A protein surface that mixes charged side chains with aromatic and aliphatic ones poses an awkward problem: a binder must cover the greasy patches without burying a charge that has no partner. The site on this bacterial DUF4258 domain-containing protein was such a surface, spread over helices, strands and loops, and the binder was a nanobody. The structures and outcomes described here were computed, and none was measured at the bench.

Target sequence: MKPTVDGERIRAAVRQGRLQWHQHALERCLERGISREEIVDVLVKGEIIEVYGQDKPYPSCLMLYVAREVLHVIAALDDDAGICHVITAYRPDLEHFEPGFRKRRK

Starting nanobody, numbered sequentially rather than by an antibody scheme: QVQLAESGGGLVQPGGSLRLSCSASGGDVRIIEMGWYRQAPGKQRELVASILMIPLSLTNYADSVKGRFTISRDNVEKRVYLEMNNLKPEDTAVYYCNAGAMLKEYWGQGTQVTVSS

Predicted structure:
């Protein structure tokens, strides 16, 4: 009934133009030097490295994509409406992640 | 309904220091990011500093405050602090706590910081 967040559903939402930007979140991403185009690249080409199935109001996930730099995006999926919500984006660092940026440091 | 409680504003001489505090309470929502904005008379509200409230505490600072202000957080209590050092008259403004949840954001009522030469 309520599916888990997966990459195919995120890509489908983006392909259908159902990507929701929230002004406050987008502004902070832009201040970090991360463009809308870079975020879309992560959503379309990236891999899910963590899933937050209990997030409200929608389940969310952490995605990783390696371009010029490594990027992390948190996205939520309203699967009933087919809408992907961009929650935040950032460049991970070695203070918080192991090399490869897929696994959190203890 | 998320509620933000701010404290720590006041009047200080140039070169002085203040510490602002903000706590988020209420609501059954995950807070993603918290921070501080400021607005001086006749100016637009601007970001001062923000910090992610997820299990990664990445910070952002306005260029005008880098090296002088430090934002930090308490993971357990959804609380953020702004340590403001070497204050200048141009830092005079109302400082607003902001909390971003997944779909919406919340604002405090603001606290006045006045740096008087």
């Amino acid at each position: 009934m309520k599916p888990t967040v997966d990459g195919e559903r995120i890509r489908a939402a983006v392909r259908q133009g159902r990507l929701q930007w929230h002004q406050h979140a987008l502004e902070r991403c832009l201040e970090r030097g991360i463009s809308r185009e870079e975020i879309v690249d992560v959503l379309v080409k990236g891999e899910i490295i963590e899933v937050y199935g209990q997030d409200k109001p929608y389940p969310s996930c952490l995605m990783l994509y390696v371009a010029r730099e490594v990027l992390h995006v948190i996205a939520a999926l309203d699967d009933d409406a087919g809408i992907c919500h961009v929650i935040t984006a950032y460049r991970p660092d070695l203070e918080h992640f192991e090399p490869g940026f897929r696994k959190r440091r203890k | 309904q998320v509620q933000l409680a701010e404290s720590g504003g006041g009047l200080v001489q140039p070169g002085g220091s203040l510490r602002l505090s903000c706590s988020a309470s209420g609501g059954d929502v995950r807070i993603i990011e918290m921070g501080w904005y400021r607005q001086a008379p006749g100016k637009q509200r601007e970001l001062v500093a923000s910090i992610l409230m997820i299990p990664l505490s990445l910070t952002n600072y306005a260029d005008s405050v880098k090296g002088r202000f430090t934002i930090s957080r308490d993971n357990v209590e959804k609380r953020v602090y702004l340590e403001m050092n070497n204050l200048k008259p141009e830092d005079t403004a109302v400082y607003y706590c902001n909390a971003g949840a997944m779909l919406k954001e919340y604002w405090g009522q603001g606290t006045q910081v006045t740096v008087s030469s």

Each candidate was built on the parent, the best design up to that point, and compared with it.

The first candidate carried R30G and I32G in CDR1. R30 had formed a salt bridge with target D55, and I32 had rested on target I87 and T88. The pair was predicted to reduce affinity sharply. No reliable bound arrangement emerged, probably because glycine removed both an ion pair and a nonpolar contact while loosening the loop.

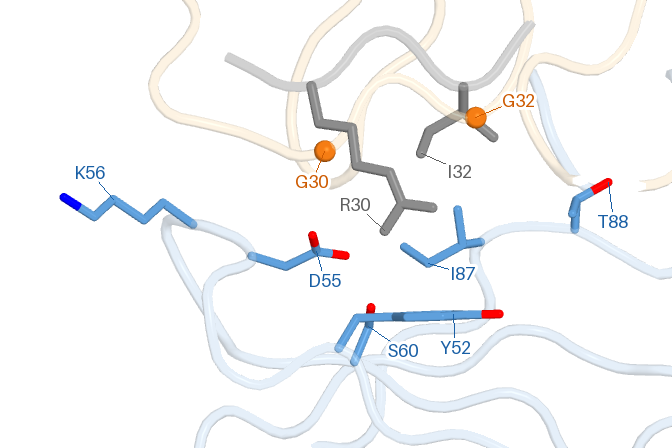
R30G and I32G near target D55, I87 and T88, with old side chains gray, new ones orange and target residues blue. Throughout, dashed lines are the polar contacts of just the one model drawn; some don't hold up in repeat predictions, and the text doesn't count them.

Next came D28N, L52P and G100S. D28 had grazed target K56, L52 had lain against target R32 and Y90, and G100 had just reached target H24. The combination seemed neutral for modelled binding. The nanobody shifted: N28 met target Q54 and made a backbone hydrogen bond with target K56, S100 contacted target H24, and P52 had no stable partner. Gains and losses may have cancelled, and the parent was kept.

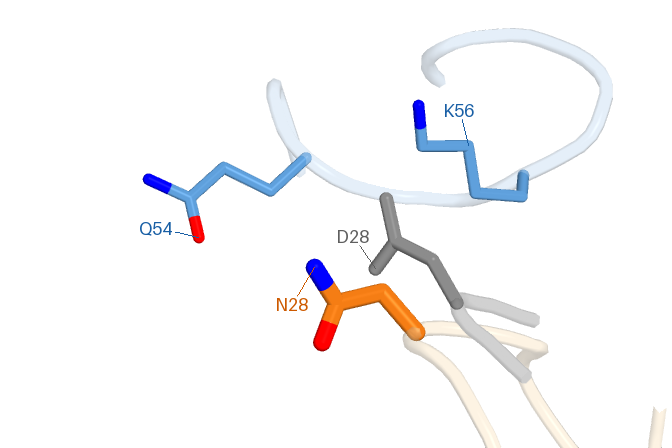
D28N beside target Q54 and K56, with the old binder overlaid on the new pose.

Another candidate joined L58V to M102A. L58, in CDR2, had skimmed target R32, Y90 and D93, while M102, in CDR3, had spread over target D55 through Y58, A76 and I87. Introducing the two decreased predicted affinity. V58 settled on target Y90, and A102 retained only target I87. The lost methionine coverage may have mattered in this parent, though neither substitution was tried alone.

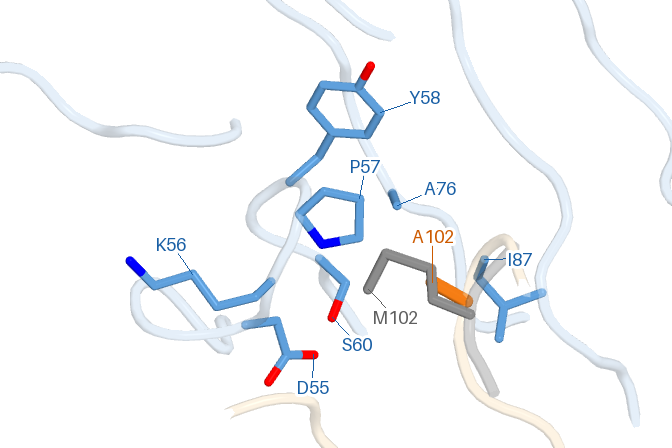
M102A with target D55 through Y58, A76 and I87.

G100Y placed an aromatic ring in CDR3, where glycine had scarcely met target H24. With it, the target was predicted to be engaged better than by the parent. Y100 lay against target H24 and I87 and hydrogen-bonded to the latter's backbone, while binder M102 withdrew from target P57 and Y58. The ring probably filled space that glycine had left empty. This single substitution earned the gain, and the candidate became the parent.

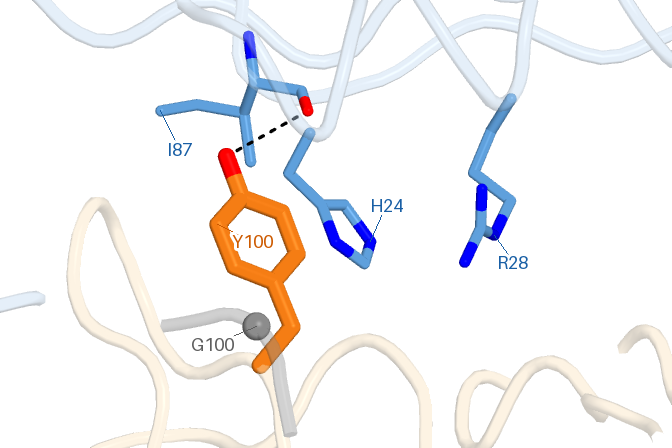
G100Y with target H24, R28 and I87.

M102H and L103Q made the CDR3 tip more polar. M102 had been touching target D55 and I87, and L103 had nestled among target H22, P57, Y58, H85 and I87. The computed consequence was a loss in binding. H102 kept only target D55, and Q103 lost target H85. An amide likely suited this ring-lined patch less well than leucine, although the histidine could have shared the blame.

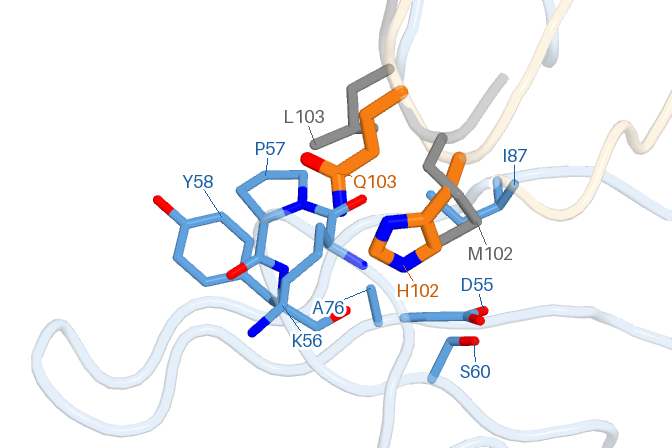
L103Q and M102H near target D55, P57, Y58 and I87.

L56T was then paired with M102W. L56, in CDR2, had contacted target Y90, D93 and H96, and M102 target D55 and I87. This candidate was predicted to bind more weakly than the parent. Yet T56 hydrogen-bonded to target D93, and W102 covered a broad stretch of the target loop and bonded to its K56 backbone. The new contacts did not explain the loss, though binder I32 left target T88 and binder L103 left target P57.

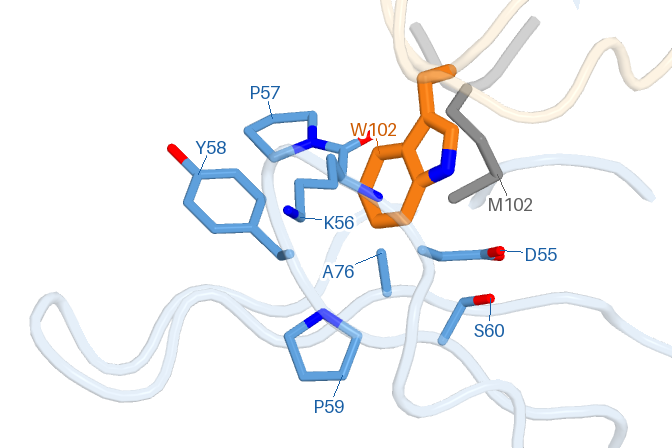
M102W with the target loop from D55 to S60, and target A76.

R30G, L58V and Y100S shortened a side chain in each CDR. R30 had engaged target Y52, D55 and S60, L58 had leaned on target R32, and Y100 had spanned target H24 and I87. The trio appeared to hurt modelled binding severely. G30 merely brushed target K56, V58 moved to target Y90, and S100 hydrogen-bonded to target H24 but missed target I87. Losing the salt bridge and the ring together was the likely cause.

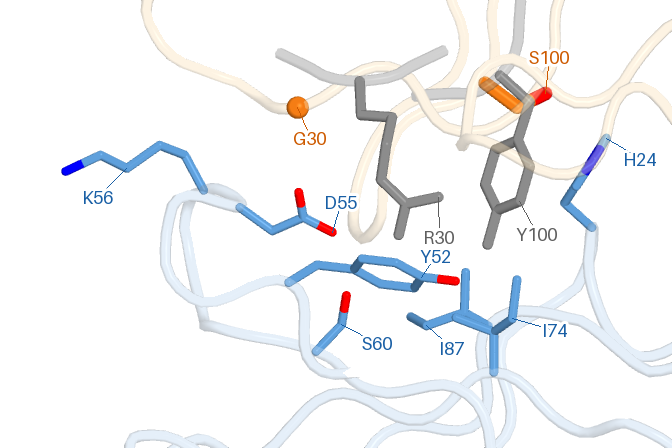
Y100S and R30G with target H24, Y52, D55, S60 and I87.

I54M altered a CDR2 residue that had sat on target I74 and Y90. Introducing it left predicted affinity about unchanged. M54 turned to target Y52, while binder P55 picked up target Y90 and F97 and released target R104. The loop apparently traded one set of contacts for a comparable one, and the parent stayed.

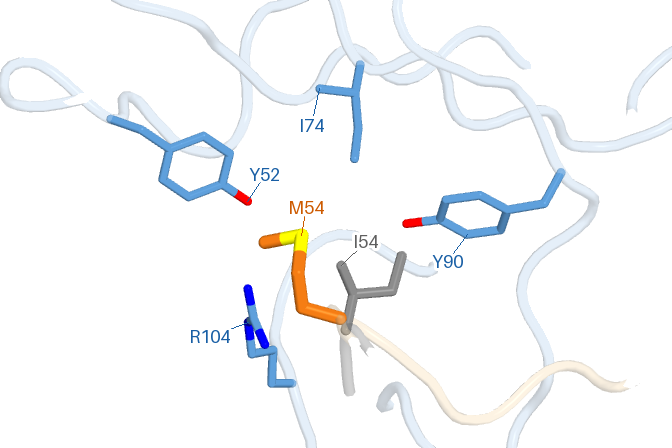
I54M among target Y52, I74, Y90 and R104.

P55T replaced the neighboring proline, which had rested against target R104. With threonine there, the target was expected to be held about as well as before. T55 hydrogen-bonded to target Y90 and touched target F97, but binder L52 lost target R32 and binder I54 lost target Y90. This looked like another even exchange, and it was not carried forward.

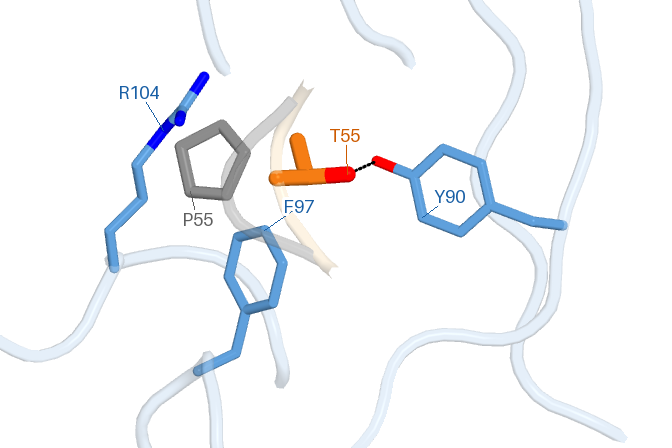
P55T with target Y90, F97 and R104.

I54H and L56V arrived together. I54 had covered target I74 and Y90, and L56 had met target Y90, D93 and H96. The predicted result was a gain in binding. H54 lay against target Y52, V56 fitted among target Y90, H96 and F97, and binder P55 reached target L62 and I74. CDR2 may have seated more snugly on these aromatic and aliphatic residues, though the credit could not be divided. Both substitutions entered the parent.

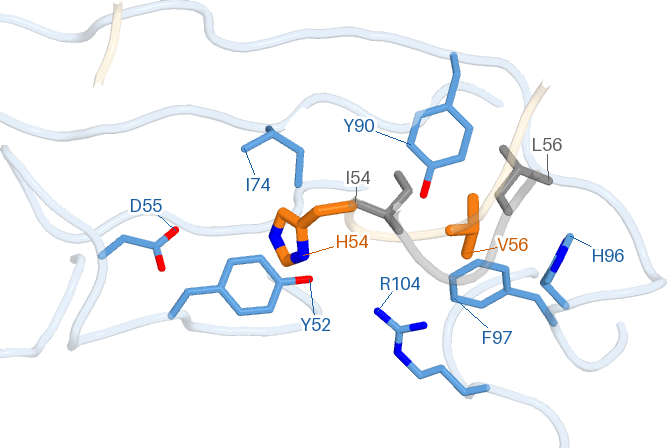
L56V and I54H with target Y52, I74, Y90, H96 and F97.

The next candidate combined Y100T with L103Q. Y100 had rested on target H24 and I87, and L103 on target H22, P57, Y58, H85 and I87. Compared with the parent, it was predicted to lose much affinity. T100 kept only target H24, and Q103 only target P57. Two polar replacements had apparently stripped CDR3 of much of its nonpolar grip.

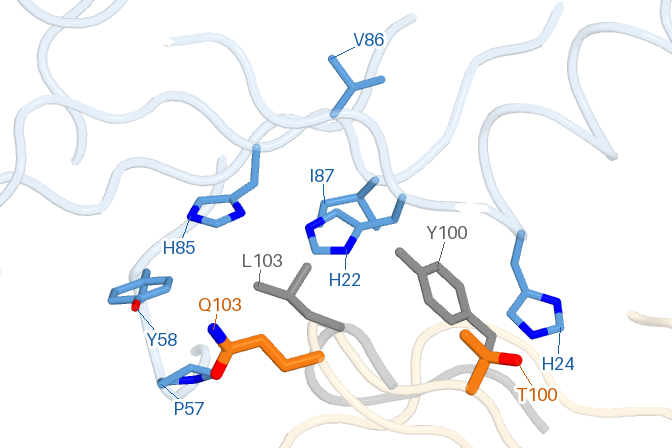
L103Q and Y100T with target H22, H24, P57, Y58, H85 and I87.

R30W, L103V and E105I were tried as a set. R30 had touched target Y52 and paired with target D55, and L103 had occupied its usual patch. E105, in CDR3, had hydrogen-bonded to target H24 while lying near the like charge of target E27. Modelled binding suffered greatly. W30 touched target Q54 and D55 but could form no salt bridge, V103 lost target I87, and I105 touched target H24 without bonding to it. Those losses presumably outweighed any relief from repulsion.

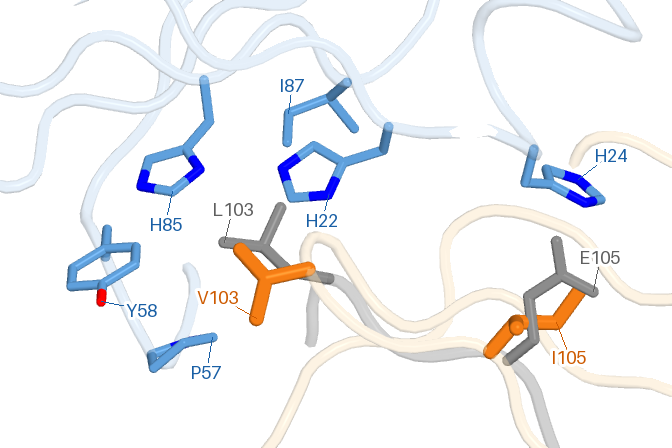
L103V and E105I with target H22, H24, P57, Y58, H85 and I87.

I32L was combined with S50G in CDR2. I32 had been contacting target I87, and S50 had lightly met target R28. Introducing them lowered predicted affinity. L32 reached both target I87 and T88, G50 held no lasting contact, and binder Y100 came away from target I87. Leucine's different branching or glycine's flexibility may have unsettled nearby side chains, but the contacts gave no clear answer.

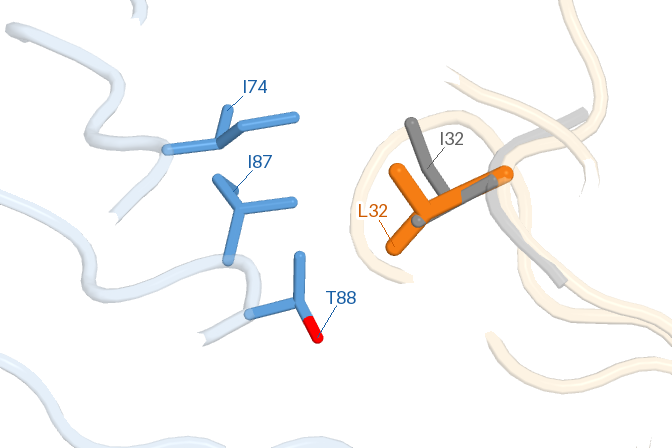
I32L beside target I74, I87 and T88.

Another candidate carried V29F and E33D in CDR1, along with M102A. V29 had lacked a regular partner, and M102 by now touched only target K56. E33 had contacted target H24 and R28 and formed a salt bridge with target R32. With these in place, the target was predicted to be engaged better. F29 lay against target K56, D33 kept target H24 and R28 but gave up the salt bridge, and A102 made only glancing contacts. Binder I32 regained target T88, and framework L47 met target E31. Methionine may have been easier to spare than earlier because it covered so little here. No substitution could be singled out, and all three passed into the parent.

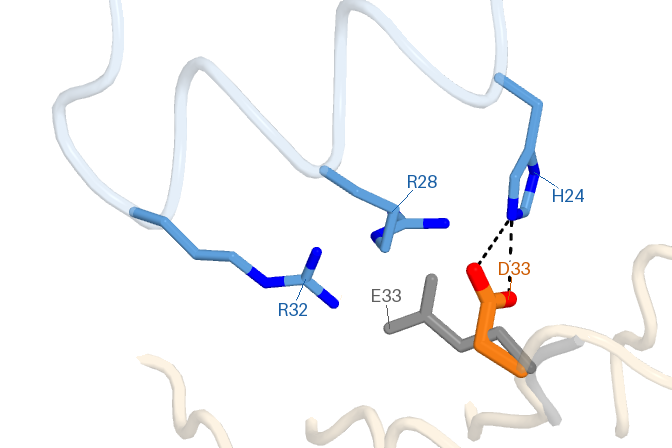
E33D with target H24, R28 and R32.

P55G removed a proline that now lay on target L62, I74 and Y90, its backbone hydrogen-bonded to target R104. The predicted effect was a loss in binding. G55 only skimmed the target, and new hydrogen bonds from binder H54 did not compensate. Since threonine had been tolerated in an earlier parent, the position probably needed some side-chain bulk more than proline itself.

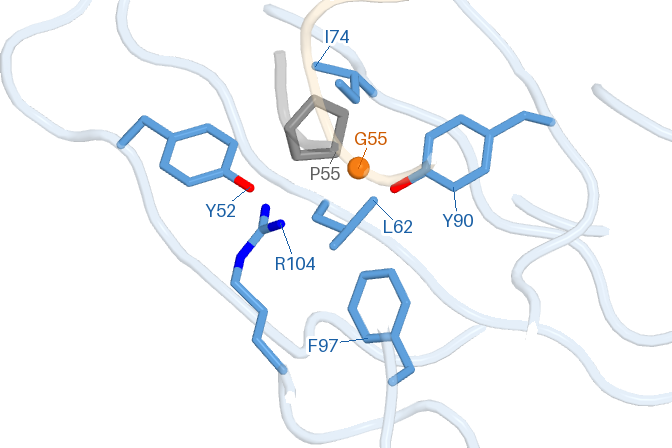
P55G with target L62, I74, Y90 and R104.

H54I, A102N and E105K followed. H54 had rested on target Y52 and I74, A102 had grazed target K56 and P57, and E105 had bonded to target H24 near target E27. The set was predicted to reduce affinity. I54 touched only target Y90, N102 met target K56, and K105 lost the hydrogen bond without forming a salt bridge. Giving up the histidine contacts or that bond could have accounted for the decline.

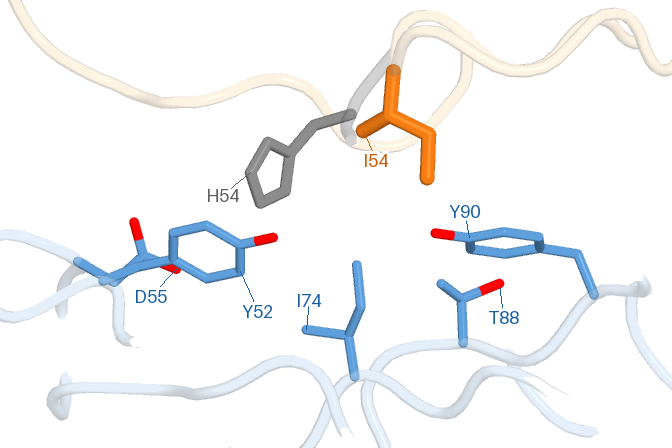
H54I with target Y52, I74 and Y90.

The best design overall carried V29F, E33D, I54H, L56V, G100Y and M102A. It was predicted to bind far better than the starting nanobody, with a confidently modelled interface.

Final sequence: QVQLAESGGGLVQPGGSLRLSCSASGGDFRIIDMGWYRQAPGKQRELVASILMHPVSLTNYADSVKGRFTISRDNVEKRVYLEMNNLKPEDTAVYYCNAYAALKEYWGQGTQVTVSS

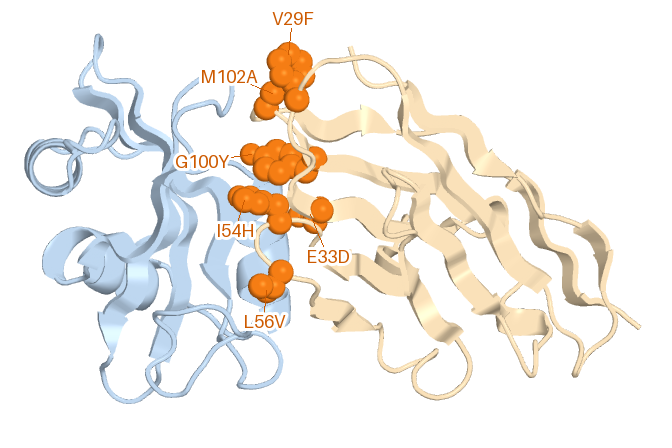
The final complex, target in pale blue and binder in pale orange, with side chains that differ from the start as orange spheres.

The predictions favored a binder with all three CDRs engaged. In CDR3, they favored tyrosine at 100 against target H24, the clearest individual gain, and leucine at 103 among target H22, P57, Y58 and H85. In CDR2, they favored histidine at 54 by target Y52 and I74, a compact side chain such as proline at 55, and valine at 56 against target Y90, H96 and F97. In CDR1, the preferred design had arginine at 30 paired with target D55, isoleucine at 32 on target I87 and T88, phenylalanine at 29 on target K56, and an acidic residue at 33 bonded to target H24. Much of this evidence came from grouped substitutions.

The predictions argued against glycine at binder positions 30, 32 and 55, against trading Y100 for a small polar residue, and against glutamine at 103. Extra bulk at 102 brought no evident benefit, and neither candidate that replaced E105 improved, despite its like-charged neighbor on the target.